Target, a WYL domain-containing protein from Bacteroidota: MPFNKEASIRYMIIDSCLTDRYKPFPSIFDLMEKCEVRLGKQFSVSTIQKDIKAMKEDEELGYMAPIRYSRSEDGYYYADENYTIKKVPLNSDEIESLEFAAGIL

Starting design, a 92-residue minibinder: SKKLSEEEEEKARKEYRKLLKEAGVGKEVIEEYAEKKGISVEKVREIIVEAALSILRKEYKELPKNKKELMKALKKTVFAVLRYLTYYLVNN

Backbone model:
């Protein structure tokens, strides 16, 4: 399937909301609003729900994020307080590979 | 000490190139990154190939023999690199 740039940006925005210590437990509508503000267009509840599902379950995406919903807080959270998608499988060695290949090509 | 063979790595490179060029995976991100860095699209594709291969080496001691599982592994690694480039473009 094709890579989706816009969805990837939404994943980053969702992650920033889920890691925000000052506003814990964002609702589905909080996530929608943040995406709308940052991307300048409206997204449906269904779109954000699909994003959350992909972040949790899509093996090709590879996050396998521990996103859960709290009924008492009416909002989403990471079950692992230290989790973020910013800890992707690109470490300093992979980044050096990108820079090295750019210098050779 | 089990590692990907040279043959497995070259097979992965060929498949990565097919994904990026022939199938057009990540075309928008590749073009934006190329313009931002002032380098050719071809250079960007090769950067992605080598970075994805670097990730693949760490996760696999041998490539999946099943074609579906192989393509899943290759897509996972390419998408990880493309997301990294997307993050770069958003923040710069």
């Amino acid at each position: 399937m094709p890579f989706n740039k816009e969805a990837s940006i939404r994943y980053m925005i969702i992650d920033s909301c889920l890691t925000d210590r000052y506003k814990p437990f964002p609702s589905i509508f909080d996530l929608m609003e943040k995406c709308e503000v940052r991307l300048g267009k409206q997204f449906s509840v269904s779109t954000i729900q699909k994003d959350i599902k992909a972040m949790k379950e899509d093996e090709e995406l590879g996050y396998m994020a521990p996103i859960r919903y709290s009924r008492s807080e009416d909002g989403y959270y990471y079950a692992d307080e230290n989790y973020t998608i910013k800890k992707v499988p690109l470490n300093s060695d992979e980044i050096e590979s990108l820079e090295f290949a750019a210098g050779i090509l | 000490s089990k590692k990907l063979s040279e043959e497995e790595e070259e097979k992965a490179r060929k498949e990565y190139r097919k994904l990026l060029k022939e199938a057009g995976v990540g075309k928008e991100v590749i073009e934006e990154y190329a313009e931002k860095k002032g380098i050719s699209v071809e250079k960007v594709r090769e950067i992605i190939v080598e970075a994805a291969l670097s990730i693949l080496r760490k996760e696999y001691k041998e490539l999946p023999k099943n074609k579906k599982e192989l393509m899943k592994a290759l897509k996972k690694t390419v998408f990880a690199v493309l997301r990294y480039l997307t993050y770069y473009l958003v923040n710069n």

The site on the target combined an N-terminal patch (Phe3, Lys5, Ser8, Ile9, Met12), an acidic loop running from Glu59 to Tyr63, and a C-terminal stretch with a loop (Val88 to Leu90) and a helix (including Glu94, Ile95, Leu98, Glu99 and Ala102). In the starting design, binder helix 2 lay beside target Lys5, helix 3 faced the C-terminal stretch, and helix 4 reached all three regions.

All structures and binding outcomes described here were computed, and none was measured. Each step was made on, and compared with, the best design up to that point, called the working design. Replacements always refer to binder residues.

## Step 1: positions 29 and 79

Val29→Tyr + Phe79→Met was strongly disfavored by the calculation. Val29, in helix 2, had rested against target Phe3 and Lys5, and Phe79, in helix 4, against target Phe3 and Glu60. The variant could not be placed reliably, so its contacts were unknown. Crowding by tyrosine or loss of the aromatic ring could each have disturbed the fit around target Phe3. The starting design remained the working design.

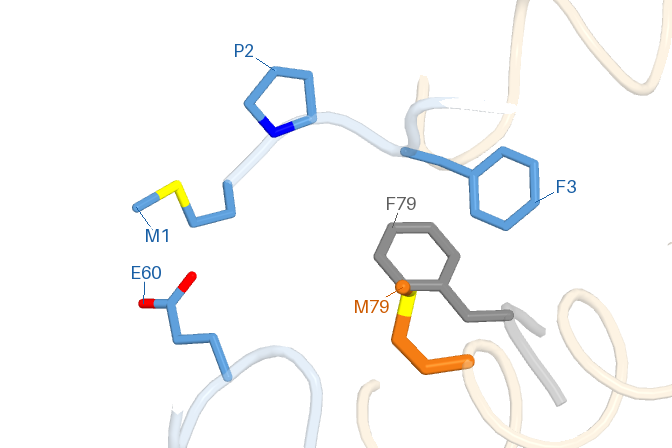
Phe79→Met near target Phe3 and Glu60, with the old side chain in gray, the new one in orange and target residues in blue. In every panel, a dashed line is a polar contact in that particular model; only those that persist from model to model count as bonds in the text.

## Step 2: position 76

Lys76→Arg left predicted binding about the same. The helix 4 lysine had only grazed target Glu59, Glu60 and Gly62. Arginine lay more fully against Glu60 and Gly62 but formed no salt bridge, while binder Val90 lost contact with target Met12. The replacement was not kept.

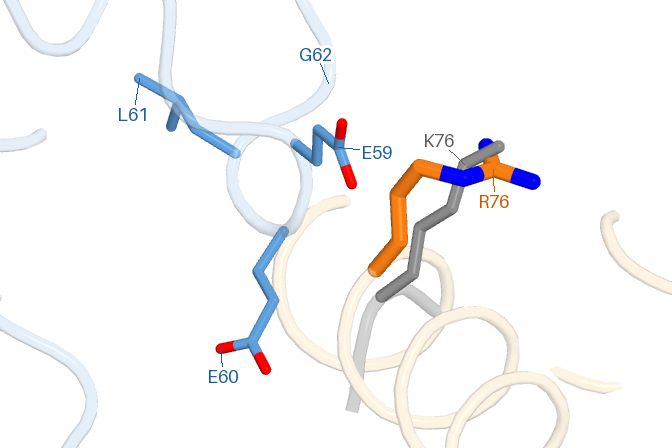
Lys76→Arg beside the target loop from Glu59 to Gly62.

## Step 3: position 72

Lys72→Ile gave a predicted gain. The salt bridge from this helix 4 position to target Glu59 gave way to nonpolar contact with the same residue, and binder Val90 again lost target Met12. Exposed salt bridges often contribute little because water competes for both charges, so covering the glutamate's carbon chain may have been worth more. Ile72 entered the working design.

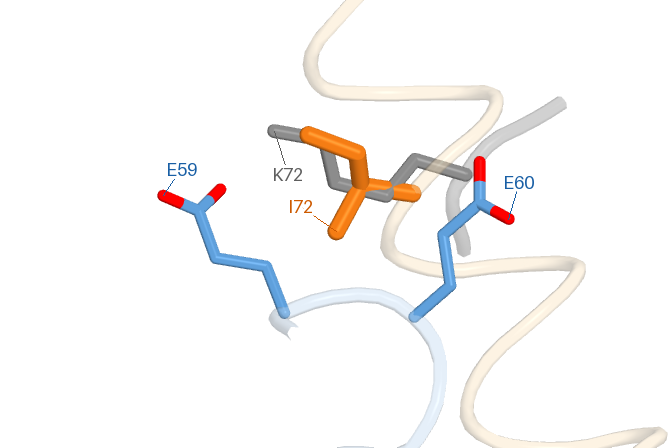
Lys72→Ile with target Glu59 and Glu60.

## Step 4: positions 28 and 83

Glu28→Arg + Arg83→Glu produced a large predicted loss. Arg83, in helix 4, had contacted target Phe3, Ser8 and Tyr63 and hydrogen-bonded to Tyr63 and the Leu61 backbone. Glu28, in helix 2, had lain at the edge of target Lys5. No dependable arrangement emerged for the variant. Glutamate cannot donate hydrogen bonds as arginine does, and Arg28 may have repelled the target lysine, but these effects were not separated. The pair was discarded.

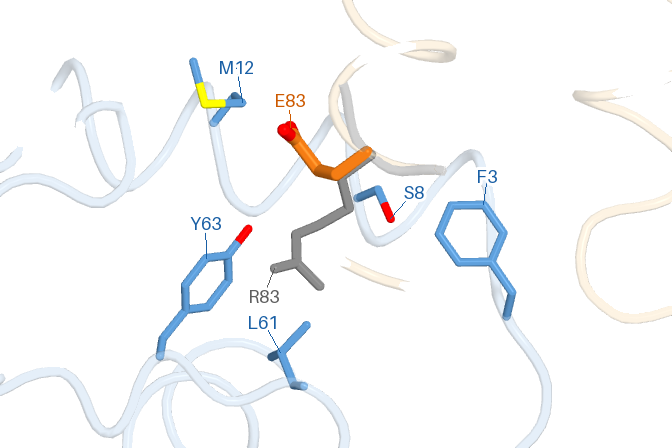
Arg83→Glu, with the variant laid onto the earlier design's pose, among target Phe3, Ser8, Leu61 and Tyr63.

## Step 5: positions 76 and 84

With Lys76→Ile + Tyr84→Lys, the binder was much less likely to bind, by the model. Ile76 extended its position's contacts from target Gly62 to Glu59 and Glu60. Further along helix 4, Tyr84 had covered target Ser92 and Ile95, whereas lysine reached only Ile95. Exchanging a broad ring for a charged chain beside a hydrophobic residue was a plausible cost, although Ile76 could not be cleared. Neither was retained.

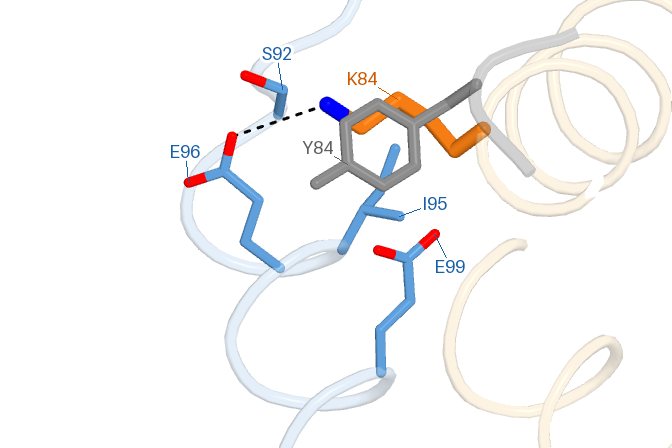
Tyr84→Lys near target Ser92 and Ile95.

## Step 6: positions 85 and 86

Leu85→Phe + Thr86→Val was favored by the calculation. Thr86, in helix 4, had touched target Lys5 and Ile9. Valine kept these and added Phe3 and Met12, while binder Tyr87 lost Met12. Valine resembles threonine with a methyl in place of the hydroxyl, which probably suited this largely nonpolar patch. Neither residue at 85 made a consistent target contact, but an effect of Phe85 on the binder's fold remained possible. Both were carried forward.

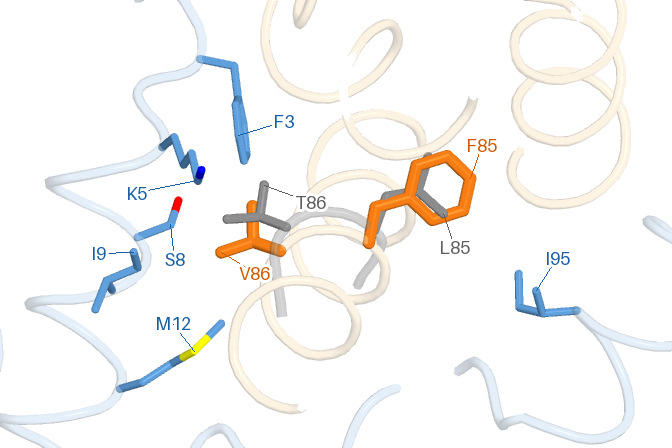
Thr86→Val + Leu85→Phe with target Phe3, Lys5, Ile9 and Met12.

## Step 7: position 75

Lys75→Asn resulted in a predicted loss. The helix 4 lysine had lain along target Glu60 and formed a salt bridge with it. Asparagine kept the contact but offered only a neutral hydrogen bond, suggesting that lysine's charge or reach mattered here. Lys75 stayed.

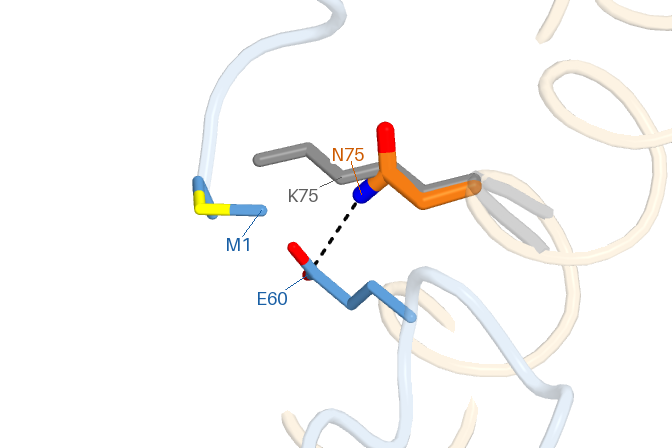
Lys75→Asn with target Met1 and Glu60.

## Step 8: position 37

The calculation was essentially indifferent to Lys37→Arg. In the working design, this helix 2 lysine lay against target Glu99 and formed a salt bridge with it. Arginine preserved the charge pairing with less close contact and reached nothing new. It was not adopted.

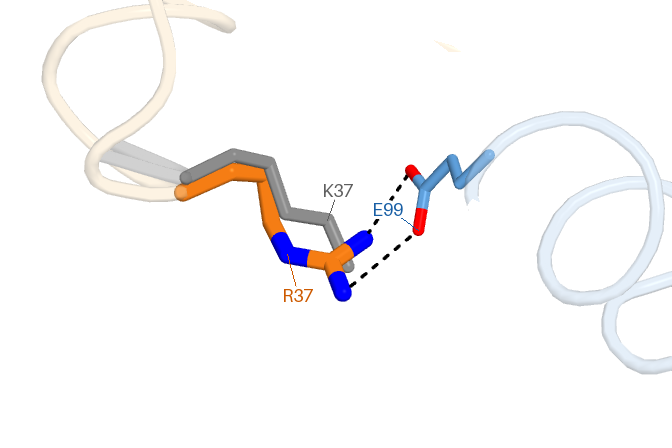
Lys37→Arg opposite target Glu99.

## Step 9: position 59

Glu59→Ser made no appreciable difference to the prediction. Binder Glu59, in helix 3, had merely brushed target Pro89, and the shorter serine made no lasting contact. The position appeared peripheral, and the working design was unchanged.

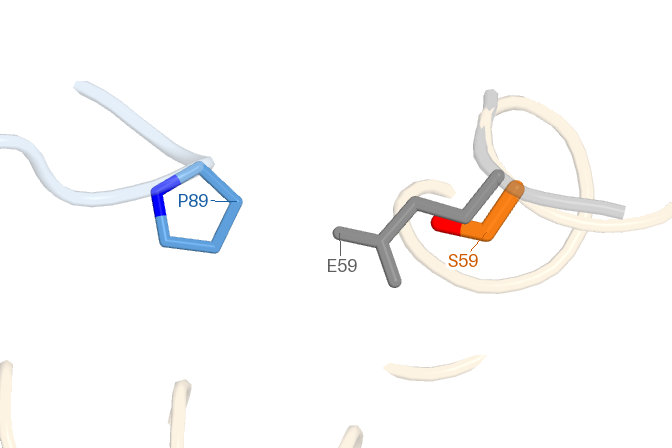
Binder Glu59→Ser near target Pro89.

## Step 10: positions 72 and 76

Ile72→Lys + Lys76→Arg was disfavored by the calculation. Lys72 restored the salt bridge to target Glu59, and Arg76 contacted target Glu60 as well as Gly62. Because Lys76→Arg alone had been neutral in step 2, the loss probably came from giving up Ile72, in agreement with step 3. The working design kept Ile72 and Lys76.

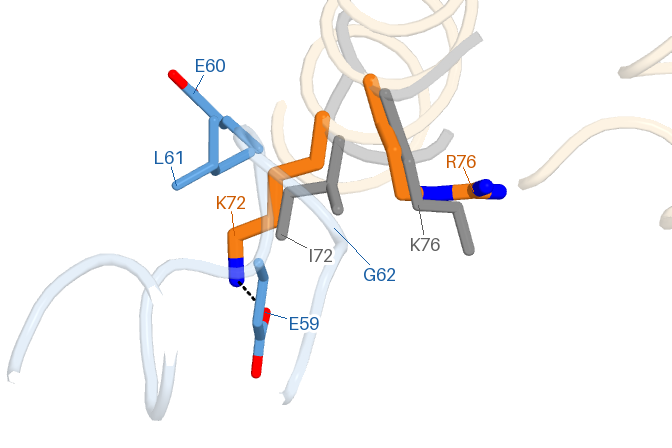
Ile72→Lys + Lys76→Arg along target Glu59 to Gly62.

## Step 11: positions 29 and 75

A large predicted loss followed Val29→Leu + Lys75→Arg. Leu29 still touched target Phe3 but no longer Lys5. Arg75 retained the contact and salt bridge with target Glu60, and binder Lys76 and Arg83 gained contacts with target Glu60 and Leu61, respectively. These changes hardly explained a loss of this size. Position 29 may have had little room for a larger residue, as step 1 also suggested, but it was never varied alone. The pair was dropped.

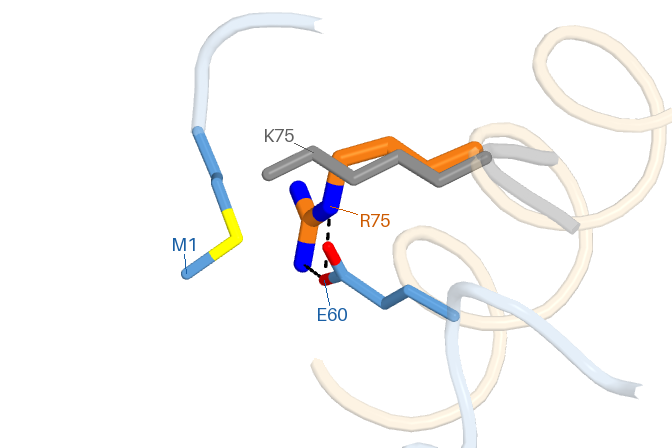
Lys75→Arg with target Met1 and Glu60.

## Step 12: positions 80 and 85

Ala80→Gly + Phe85→Trp made the design far less likely to bind, by the model. Removing the alanine methyl left only marginal contact with target Pro89, and Trp85, like phenylalanine, had no stable target partner. Binder Tyr84 and Tyr87 gained target Val88 and Met12, respectively, but binder Tyr33 and Lys37 lost their hydrogen bond and salt bridge to target Glu99. Flexible glycine or bulky tryptophan may have unsettled helix 4 and its neighbors. Neither was kept.

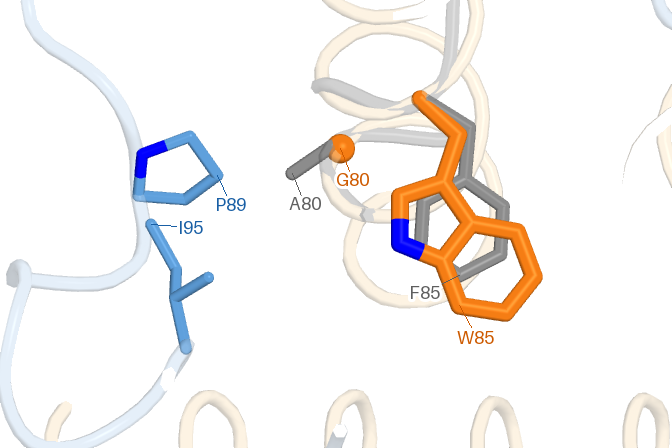
Ala80→Gly + Phe85→Trp with target Pro89 and Ile95.

## Step 13: position 32

For Glu32→Arg, the outcome was a predicted loss. The helix 2 glutamate had formed a salt bridge with target Lys5, and arginine put a positive charge there instead. Binder Glu28 took over the bridge, and contact with target Met12 passed from binder Val86 to Tyr87. These adjustments apparently did not offset the repulsion, and Glu32 was retained.

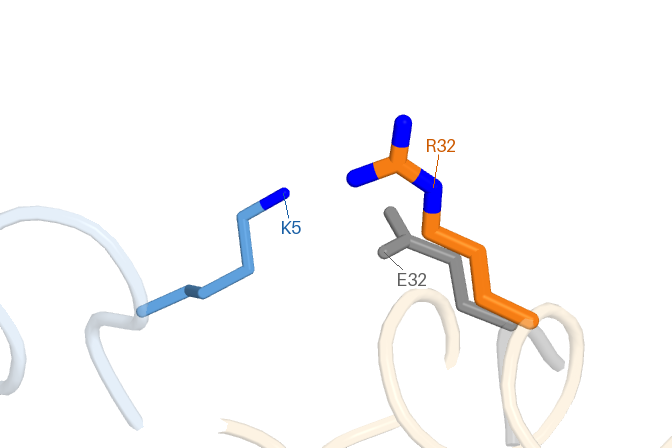
Glu32→Arg beside target Lys5.

## Step 14: positions 79 and 81

The calculation disfavored Phe79→Ile + Val81→Ala. Ile79 reached target Phe3 but not Glu60, and Ala81 lost valine's faint contact with target Leu90. Binder Arg83 also lost target Phe3 and its hydrogen bond to target Tyr63, while binder Glu28 replaced Val86 against target Lys5. The smaller side chains probably supported helix 4 less well, though their shares were unresolved. The working design stood.

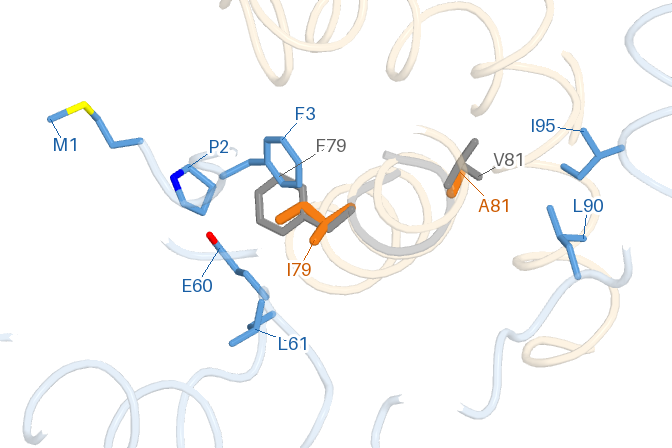
Phe79→Ile + Val81→Ala with target Phe3, Glu60 and Leu90.

## Step 15: positions 55 and 82

Ile55→Met + Leu82→Phe left the binder less likely to bind, by the model. Both positions kept their target partners: Pro89 and Leu90 for Met55 in helix 3, and Phe3 for Phe82 in helix 4. However, binder Lys58 lost its hydrogen bond to the target Pro89 backbone, and binder Arg83 lost target Phe3 and its bond to Tyr63. The altered shapes may have displaced these polar neighbors. The replacements were set aside.

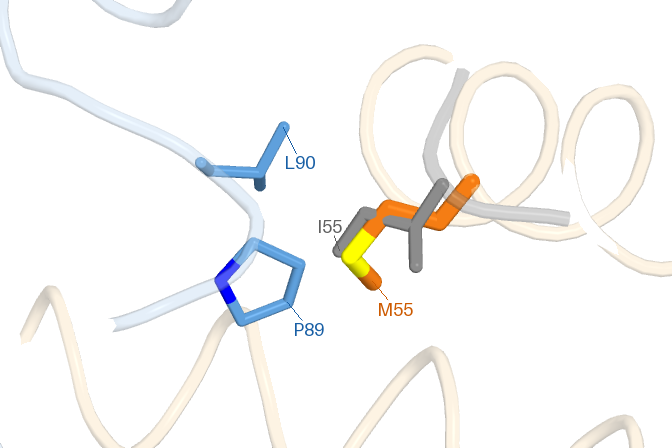
Ile55→Met against target Pro89 and Leu90.

## Step 16: positions 37 and 83

Lys37→Trp + Arg83→Asn yielded a predicted gain. Trp37 gave up the salt bridge to target Glu99 and settled against nonpolar Ala102 and Ile104. Asn83 hydrogen-bonded to target Ser8 and Tyr63, relinquishing arginine's contact with Phe3 and bond to the Leu61 backbone.

Elsewhere, binder Ala51 and Tyr84 gained target Leu98 and Val88, respectively, and binder Ser54 formed a hydrogen bond to target Glu94. Binder Val29 lost target Phe3, and binder Tyr33 lost target Glu99. Added hydrophobic burial and a compact polar residue at 83 could both have helped, but neither replacement was tested alone. Both joined the working design.

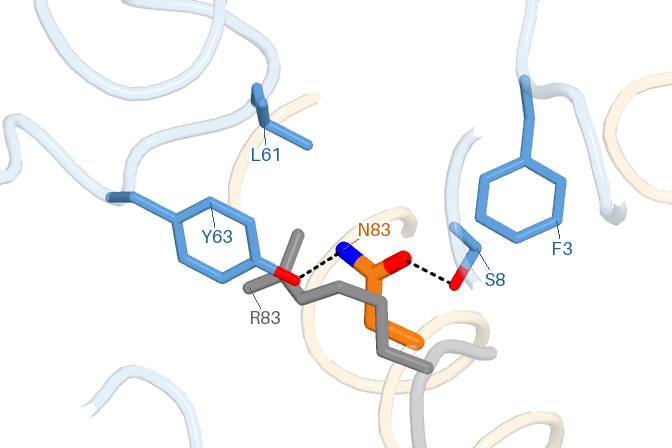
Arg83→Asn among target Phe3, Ser8, Leu61 and Tyr63.

## Final design and target preferences

The best design overall came from step 16 and carried Lys37→Trp + Lys72→Ile + Arg83→Asn + Leu85→Phe + Thr86→Val. The calculation strongly favored it over the starting design, and its interface was predicted with confidence.

Final design: SKKLSEEEEEKARKEYRKLLKEAGVGKEVIEEYAEKWGISVEKVREIIVEAALSILRKEYKELPKNKKELMIALKKTVFAVLNYFVYYLVNN

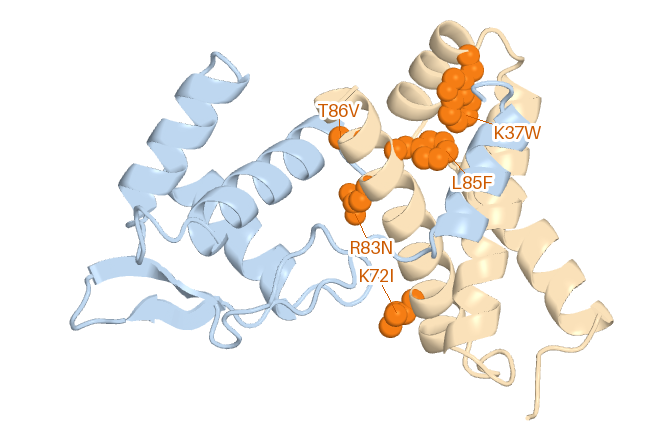
The whole final complex, with the target in pale blue, the binder in pale orange and side chains that differ from the start as orange spheres.

The predictions favored a mostly nonpolar interface centered on binder helix 4. Binder Phe79 and Leu82 covered target Phe3, while small, branched Val86, with Tyr87 and Val90, covered the patch around target Ile9 and Met12. Along the target's C-terminal stretch, the favored design placed Ile55 and Ala80 at Pro89, aromatic Tyr84 at Val88 and Ile95, Ile47 and Ala51 at Leu98, and a large ring, Trp37, at Ala102 and Ile104.

Polar preferences depended on location. The predictions favored acidic Glu32 opposite target Lys5 and Lys75 opposite target Glu60, but nonpolar Ile72 over a salt bridge to target Glu59. The final design also had a neutral hydrogen-bonding residue, Asn83, at target Ser8 and Tyr63, and Ser54 and Lys58 at target Glu94.

The clearest changes to avoid, by the model, were a positive charge at binder position 32, asparagine at 75 and lysine at 72. Evidence from paired replacements, and therefore less certain, also argued against enlarging Val29, removing the rings at 79 or 84, reshaping Ile55 or Leu82, and introducing Gly80, Glu83 or Trp85.